# Mutations in a minibinder against a Nostocales lipoprotein

The target was a lipoprotein from Nostocales.

Target sequence: MEILSPEKWILRGYSVLFLILFLGSCSSKKSPEELTKELDSVYSWAATAHMVSEAWIRNDVPTEYTEQTLEKTQKYIQEETDKLSKLSIPPKQQRTVLELLEQLKSTVGQMSIAVEHKDRSAISRRLDALRIATQLKELSTQEQLIHRLAKPTSEKP

Starting minibinder sequence: MKKSKEELKKELKEKAKELIKLLYKTYEKAQKEKDPEKRAELQEKIKKLNKKIIEVFKKLKKL

Predicted complex (target, then binder):
């Protein structure tokens, strides 16, 4: 799927994915639609974290700004985890999503700490780890595709 | 009047401060927004604000 291209995900292609998901947001099934919107939101925050951290590695922005922005992103991811734990979605899917969100939250938190300690190599390594947001976006896209096919024959596993 | 590099630096620093304040205020609004369409607009605003802030700091770096 072109939409889930790993490296361009955080930067530009992901804005297009949000537009596509908004077009499908009128679905009658609330929990899958809400899951998709929350995952897109997390993806957008991860893209912001990537952009600001890349600028920081280049010495284009100050440490304080970068650290505060990463801290806000981590807090938002924590709130999304709480929301997702309350959604009525299949337990296997919920477990997968919550595990990825926890990894993403941990990654952004480690990046904030690395910025505080001015450890650029730790930041550079963790930028690749933001690929977790790509996996979350893949799940969102798969849910949208399943809904579009309109096959209600599936039972809960 | 000393409006050369030092006054421009001060103006850019103040602009960055104002943009960062607006950025964090917009984060708070997005956090509380329940309408998905309005939340997406706020997220796009946040993206644009971060781009502007980075550009201001790039200008400061070159002075």
């Amino acid at each position: 799927m072109e939409i889930l291209s790993p490296e361009k995900w955080i930067l530009r292609g992901y804005s297009v994915l949000f537009l596509i998901l908004f077009l499908g947001s009128c679905s009658s099934k609330k929990s899958p639609e809400e899951l998709t919107k929350e995952l897109d939101s997390v993806y957008s925050w991860a893209a912001t974290a990537h952009m600001v951290s890349e600028a920081w590695i280049r010495n284009d922005v100050p440490t304080e700004y970068t650290e505060q922005t990463l801290e806000k992103t981590q807090k938002y991811i924590q709130e999304e985890t709480d929301k997702l734990s309350k959604l009525s979605i299949p337990p296997k899917q919920q477990r997968t999503v919550l595990e990825l969100l926890e990894q993403l939250k941990s990654t952004v938190g480690q990046m904030s700490i690395a910025v505080e300690h001015k450890d650029r190599s730790a930041i550079s390594r963790r930028l690749d780890a933001l690929r977790i947001a790509t996996q979350l976006k893949e799940l969102s896209t798969q849910e949208q595709l399943i809904h579009r096919l309109a096959k209600p024959t599936s039972e809960k596993p | 009047m000393k409006k050369s590099k030092e006054e421009l630096k001060k103006e850019l620093k103040e602009k960055a401060k104002e943009l960062i304040k607006l950025l964090y205020k917009t984060y708070e609004k997005a956090q509380k927004e329940k309408d998905p369409e309005k939340r997406a607009e706020l997220q796009e605003k946040i993206k644009k604000l971060n781009k502007k802030i980075i550009e201001v700091f790039k200008k400061l770096k070159k002075l």

All structures and outcomes below were predicted computationally, and none was measured in the laboratory.

## Step 1: Tyr24Leu

With Tyr24Leu applied, predicted binding was greatly reduced relative to the starting design, which remained the incumbent. Tyr24, on the binder's first helix, had rested against target Gln68 and Lys72. The leucine variant could not be placed reliably on the target, so its contacts offered no explanation.

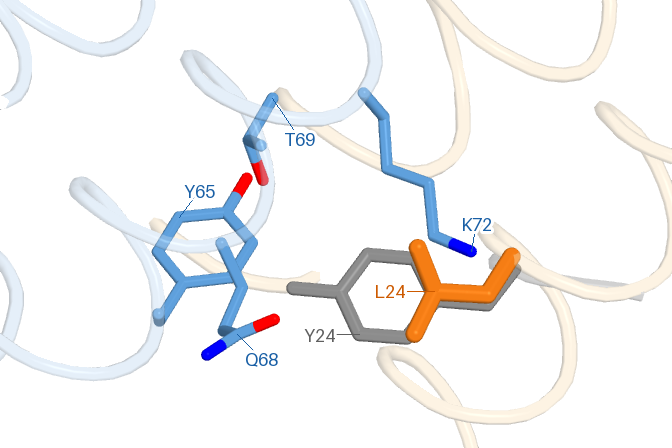
Tyr24Leu overlaid on the incumbent's pose near target Gln68 and Lys72, with the old side chain gray, the new one orange and target residues blue. Each close-up shows one of several predicted models, with close polar atoms joined by dashes; some don't hold up in repeat predictions, and the text doesn't count them.

## Step 2: Tyr24Val

Under Tyr24Val, modelled binding held about steady versus the incumbent, which was retained. The small valine gave up the contacts with target Gln68 and Lys72 and made no consistent new ones. Those contacts therefore seemed dispensable, and their loss could not alone explain the leucine result.

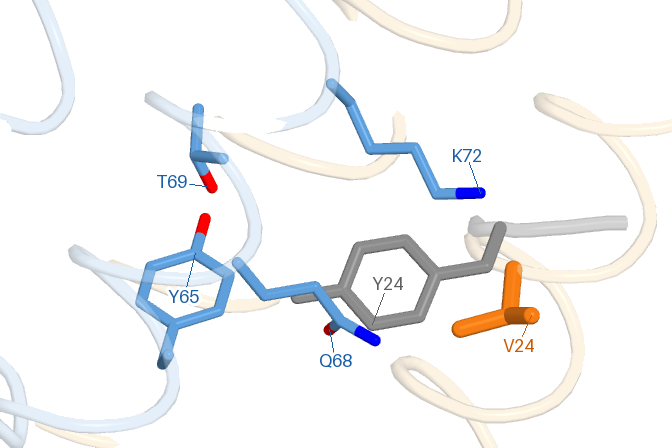
Tyr24Val beside target Tyr65, Gln68, Thr69 and Lys72.

## Step 3: Ala30Asp

On this prediction, Ala30Asp would make little difference to binding, and it was not kept. Ala30, on the binder's first helix, had only grazed target Trp45, and aspartate likewise brushed target Trp45 and Tyr76. Binder Ile46 lost its packing against target Trp45. Position 30 was probably peripheral enough to tolerate a charge.

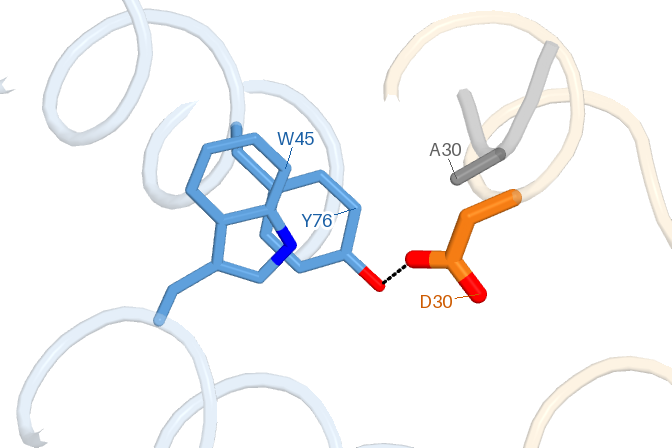
Ala30Asp beside target Trp45 and Tyr76.

## Step 4: Tyr24Leu and Gln43Met

With Tyr24Leu and Gln43Met applied, expected binding fell sharply, and the pair was discarded. Gln43, on the binder's second helix, had hydrogen-bonded to target Ser41 and lain against Ser41, Ser44 and Trp45. No dependable bound arrangement emerged. Methionine is a poor hydrogen-bonding partner, but Tyr24Leu had caused a large loss alone, so the effect of Gln43Met stayed unknown.

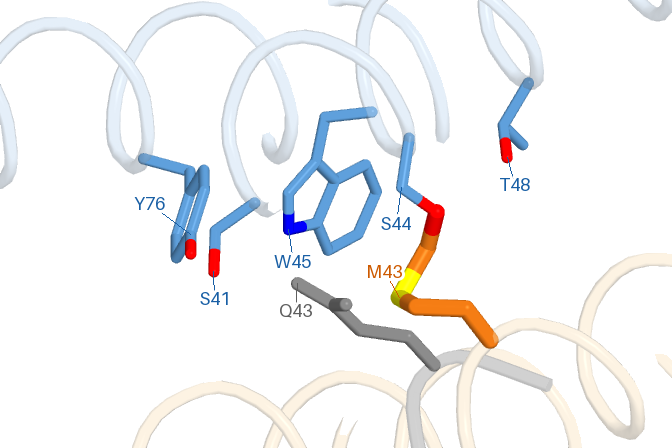
Gln43Met near target Ser41, Ser44 and Trp45.

## Step 5: Pro36Gln

Pro36Gln left computed binding roughly level with the incumbent and was not adopted. At the start of the binder's second helix, proline and glutamine both touched target Lys37, suggesting that this contact did not require the rigid proline ring.

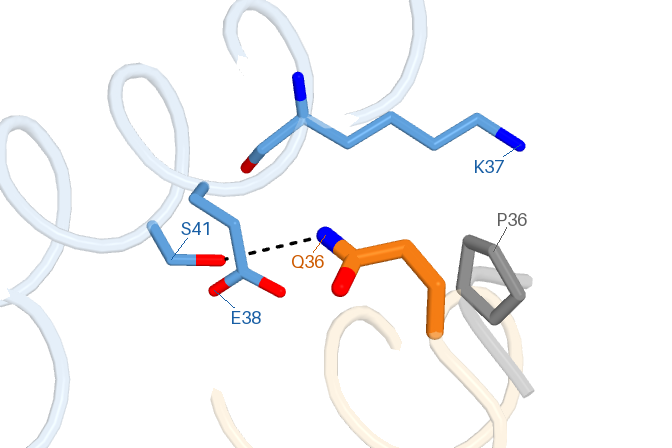
Pro36Gln beside target Lys37, Glu38 and Ser41.

## Step 6: Ile20Val and Gln43Lys

On this prediction, Ile20Val with Gln43Lys would make binding much weaker, so the incumbent stood. Ile20, on the binder's first helix, had met target Tyr65, while binder Gln43 had bonded to target Ser41. The variant's placement was uncertain. Valine may have fallen short of the tyrosine ring, or a positive charge may have suited the serine's surroundings poorly, but the two effects were not separated.

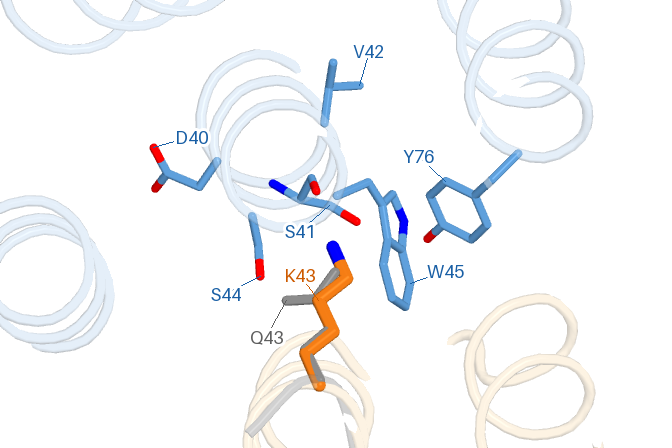
Gln43Lys overlaid on the incumbent's pose near target Ser41, Ser44 and Trp45.

## Step 7: Asn50Leu and Phe57Ala

With Asn50Leu and Phe57Ala applied, predicted binding was severely reduced, and neither was kept. On the binder's second helix, Asn50 had touched target Val52 and hydrogen-bonded to target Tyr65, while Phe57 had covered target Val61, Pro62 and Tyr65. No reliable complex was obtained. Leucine cannot supply that hydrogen bond and alanine lacks the ring, so either mutation could have been responsible.

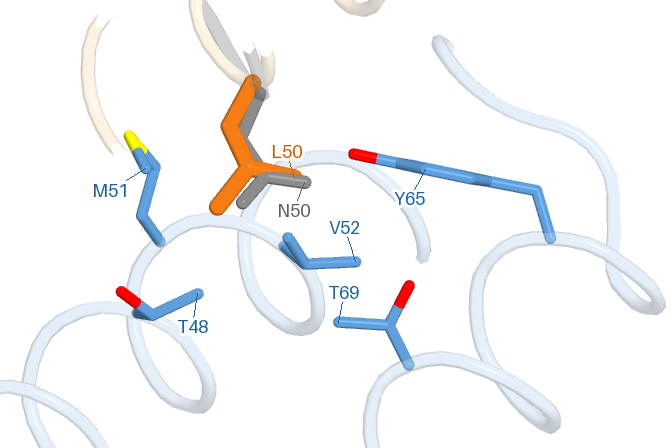
Asn50Leu overlaid on the incumbent's pose near target Thr48, Val52 and Tyr65.

## Step 8: Ile54Tyr and Lys58Asn

Under Ile54Tyr and Lys58Asn, modelled binding deteriorated greatly versus the incumbent, and the pair was dropped. On the binder's second helix, Ile54 had nestled among target Met51, Ala55 and Val61, and Lys58 had lain against target Asp60. The variant had no well-defined position on the target. Tyrosine may have been too bulky for that hydrophobic patch, although losing a positive charge beside the aspartate could also have mattered.

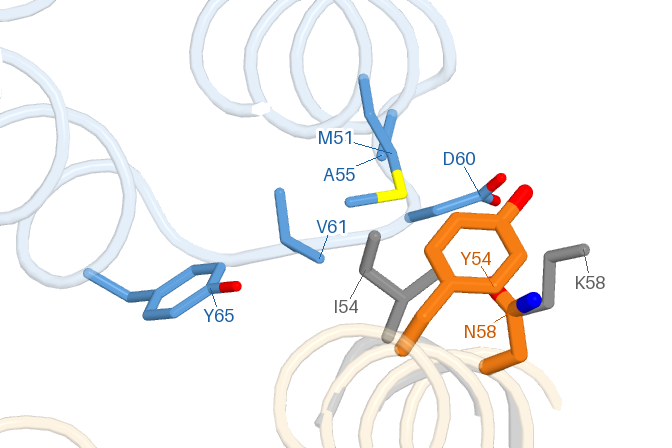
Ile54Tyr and Lys58Asn overlaid on the incumbent's pose near target Met51, Ala55, Asp60 and Val61.

## Step 9: Phe57Arg

On this prediction, Phe57Arg would make binding far weaker, and it was rejected. Phenylalanine had offered a broad nonpolar face to target Val61, Pro62 and Tyr65, whereas the arginine variant could not be positioned with confidence. This single mutation suggested that the patch preferred a hydrophobic partner to a flexible, charged one.

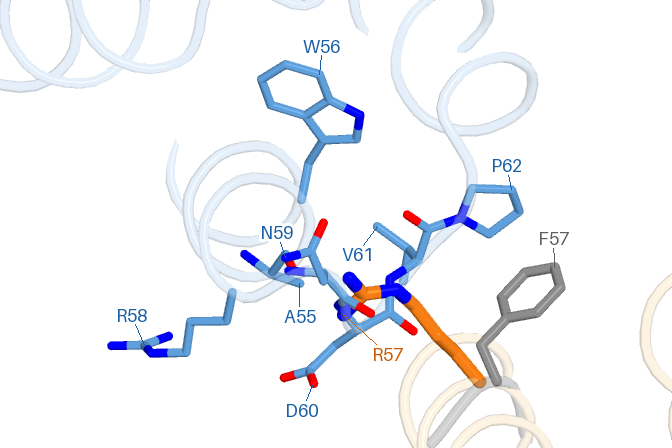
Phe57Arg overlaid on the incumbent's pose near target Asp60, Val61 and Pro62.

## Step 10: Ile53Met

With Ile53Met applied, expected binding was roughly maintained, and the incumbent stayed. Both side chains reached target Tyr65 from the binder's second helix, although binder Tyr24 lost its packing against target Gln68 in the variant. One nonpolar residue apparently substituted adequately for the other.

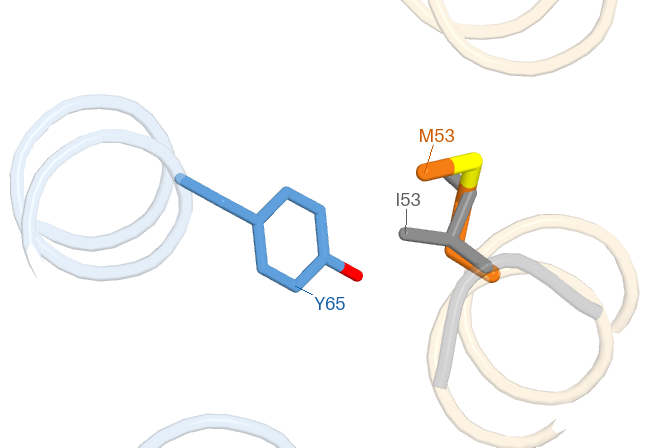
Ile53Met beside target Tyr65.

## Step 11: Tyr24Phe and Ile46Tyr

Under Tyr24Phe and Ile46Tyr, computed binding deteriorated versus the incumbent, and neither was retained. Binder Phe24, lacking the hydroxyl, kept contact with target Lys72 but lost Gln68. On the binder's second helix, Ile46 had pressed against target Trp45, whereas tyrosine only skimmed Trp45 and Thr48. Binder Leu23 gained contact with target Tyr65. A poor fit of the larger residue at position 46 was plausible, but that mutation was not isolated.

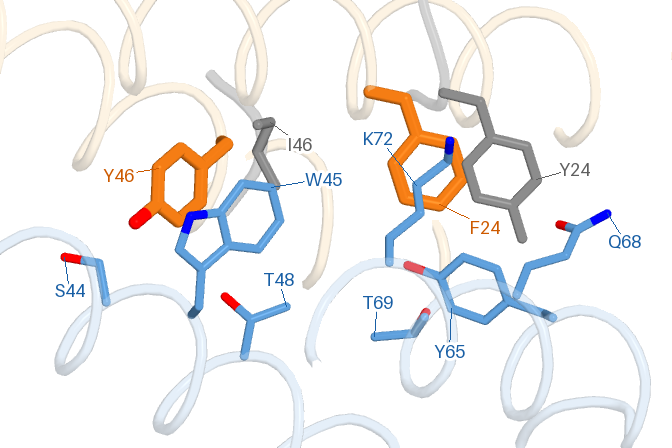
Tyr24Phe and Ile46Tyr near target Trp45, Thr48, Gln68 and Lys72.

## Step 12: Ile20Leu

On this prediction, Ile20Leu would make binding stronger, and the variant became the incumbent. Both isomers lay against target Tyr65, so the contacts did not explain the gain. Leucine branches farther from the backbone and generally favors helices, which may have improved the fit or steadied the binder's first helix.

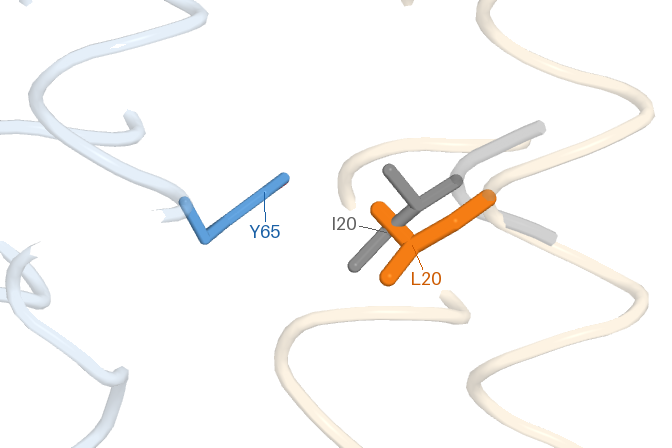
Ile20Leu beside target Tyr65.

## Step 13: Gln43Asp and Lys47Tyr

With Gln43Asp and Lys47Tyr applied, predicted binding was enhanced, and both joined Leu20 in the incumbent. Binder Gln43 had hydrogen-bonded to target Ser41; aspartate bonded to and packed against both Ser41 and Trp45. One helical turn along, binder Lys47 had scarcely reached target Met51, whereas tyrosine spread across target Ala47, Thr48 and Met51. A carboxylate can accept hydrogen bonds from serine and tryptophan, and a ring can cover a largely nonpolar surface, so both mutations may have helped.

Elsewhere, binder Glu37 gained contact with target Lys37. Binder Arg39 met target Tyr76, formed a salt bridge with target Glu79 and no longer sat near the like charge of target Lys83.

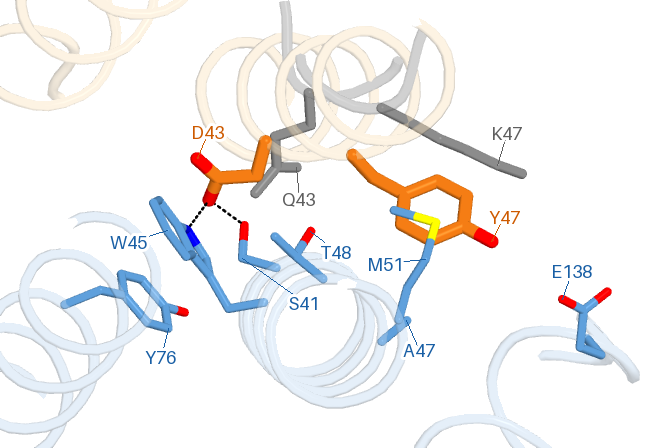
Gln43Asp and Lys47Tyr near target Ser41, Trp45, Ala47, Thr48 and Met51.

## Step 14: Pro36His and Phe57Leu

Under Pro36His and Phe57Leu, modelled binding declined versus the incumbent, and the pair was set aside. Binder Pro36 had hardly touched the target, whereas histidine hydrogen-bonded to target Glu34 and Glu38 and lay against Glu34 and Lys37. Binder Leu57 retained target Val61 but lost Pro62 and Tyr65. Binder Lys61 lost its salt bridge to target Asp60 and shifted its hydrogen bond from the backbone of target Arg58 to that of Asn59, while binder Arg39 again approached target Lys83. Reduced hydrophobic coverage may have outweighed the new polar contacts, though neither mutation was tested alone.

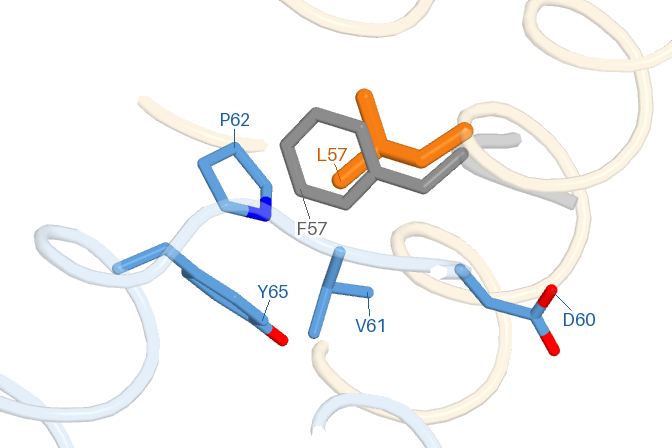
Phe57Leu beside target Val61, Pro62 and Tyr65.

## Step 15: Tyr47Ile

On this prediction, Tyr47Ile would make binding weaker, so tyrosine was kept. Isoleucine contacted target Ser44 in place of Ala47, Thr48 and Met51, suggesting that hydrophobicity without the ring's reach was insufficient. Binder Glu37 also lost target Lys37, while binder Tyr24 gained packing against target Gln68. Binder Arg39 formed a salt bridge with target Glu80 but neared Lys83.

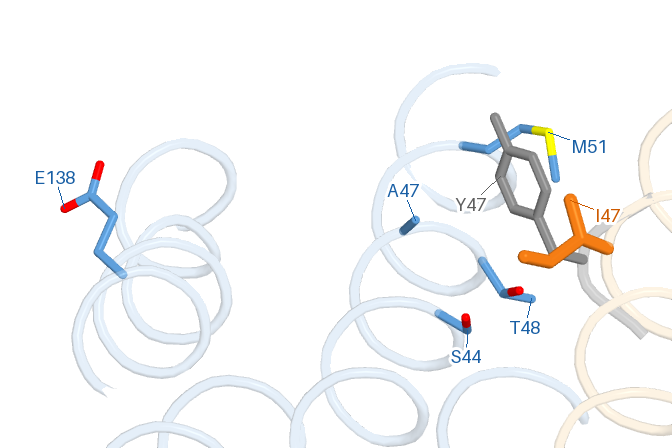
Tyr47Ile near target Ser44, Ala47, Thr48 and Met51.

## Step 16: Glu44Pro

With Glu44Pro applied, expected binding was reduced, and the incumbent stood. Both residues merely brushed target Ser44, so direct contacts did not account for the loss. Proline lacks a backbone amide hydrogen and may have distorted the binder's second helix beside Asp43. Binder Arg39 again lay near target Lys83.

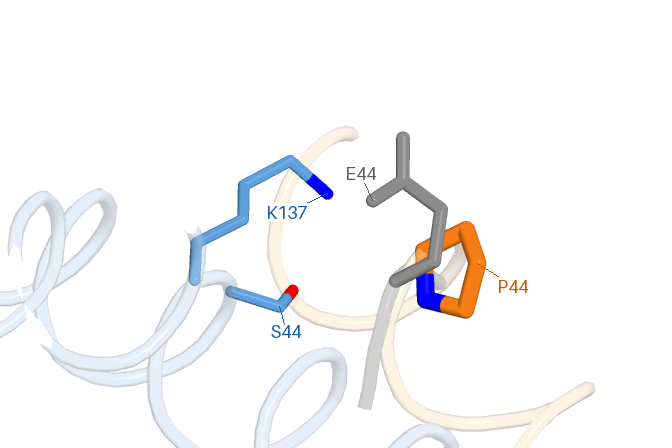
Glu44Pro near target Ser44 and Lys137.

## Step 17: Asp43Gln

Under the reversion Asp43Gln, computed binding deteriorated versus the incumbent, so aspartate stayed. Glutamine still touched target Ser41 and Trp45 but hydrogen-bonded only to the serine. Binder Arg39 exchanged target Glu79 for Glu80 and approached Lys83, binder Tyr24 lost a hydrogen bond to target Gln68, and binder Gln31 gained one to target Glu79. Because binder Tyr47 remained, this step isolated a contribution from Asp43, plausibly through its bond to the tryptophan.

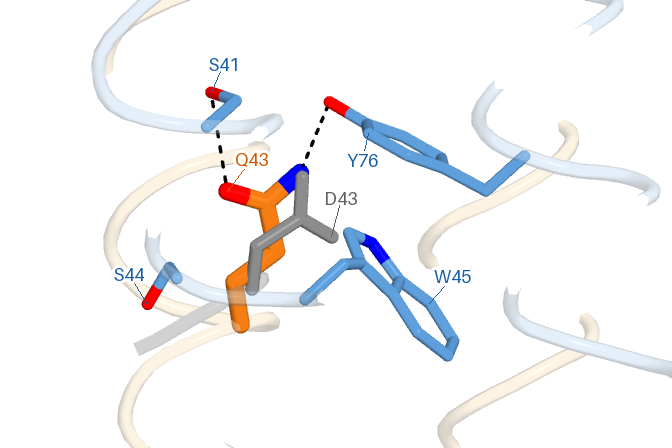
Asp43Gln beside target Ser41, Ser44 and Trp45.

## Step 18: Tyr24Phe and Lys58Gly

On this prediction, Tyr24Phe with Lys58Gly would leave binding about the same, and the incumbent was retained. Binder Tyr24 had hydrogen-bonded to target Gln68 and rested on Lys72, whereas phenylalanine only grazed Gln68. Binder Gly58 largely gave up contact with target Asp60, and binder Arg39 lost its salt bridge to target Glu79. These interactions apparently added little on balance.

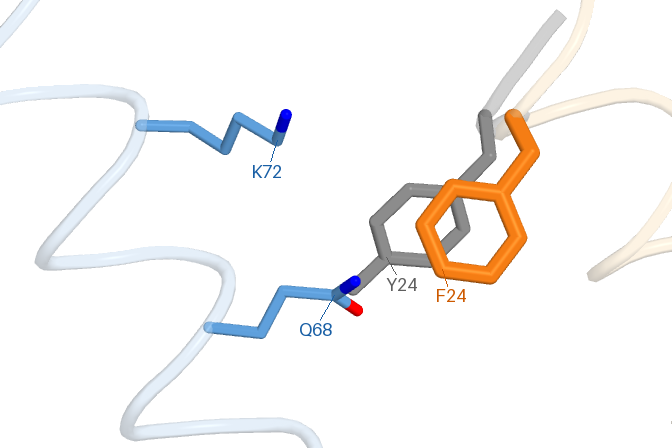
Tyr24Phe beside target Gln68 and Lys72.

## The final design and the target's preferences

The best design came from step 13, carried Ile20Leu, Gln43Asp and Lys47Tyr, and was predicted to bind far better than the starting design, with a confidently modelled interface.

Final sequence: MKKSKEELKKELKEKAKELLKLLYKTYEKAQKEKDPEKRAELDEKIYKLNKKIIEVFKKLKKL

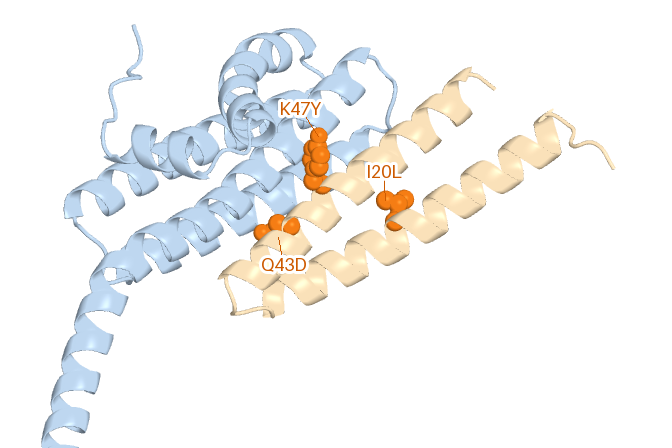
The final complex, with the target pale blue, the binder pale orange and side chains differing from the start as orange spheres.

The predictions favored an interface carried mainly by the binder's second helix. They preferred a short, acidic hydrogen-bond acceptor at binder position 43 for target Ser41 and Trp45, tyrosine at 47 across target Ala47, Thr48 and Met51, and phenylalanine at 57 over target Val61, Pro62 and Tyr65. On the first helix, leucine at 20 suited target Tyr65. Keeping the binder's aliphatic Ile46 and Ile54 and hydrogen-bonding Asn50 also seemed prudent, although these were changed only in pairs. Binder positions 30, 36, 53 and 58 each tolerated a substitution.

The predictions disfavored arginine at binder position 57, isoleucine at 47, proline at 44 and leucine at 24, even though position 24 accepted valine and, in one pairing, phenylalanine. Smaller residues at 57, tyrosine at 46 or 54, and lysine or methionine at 43 appeared only in double mutants with weaker predicted binding, so the case for avoiding them was less certain.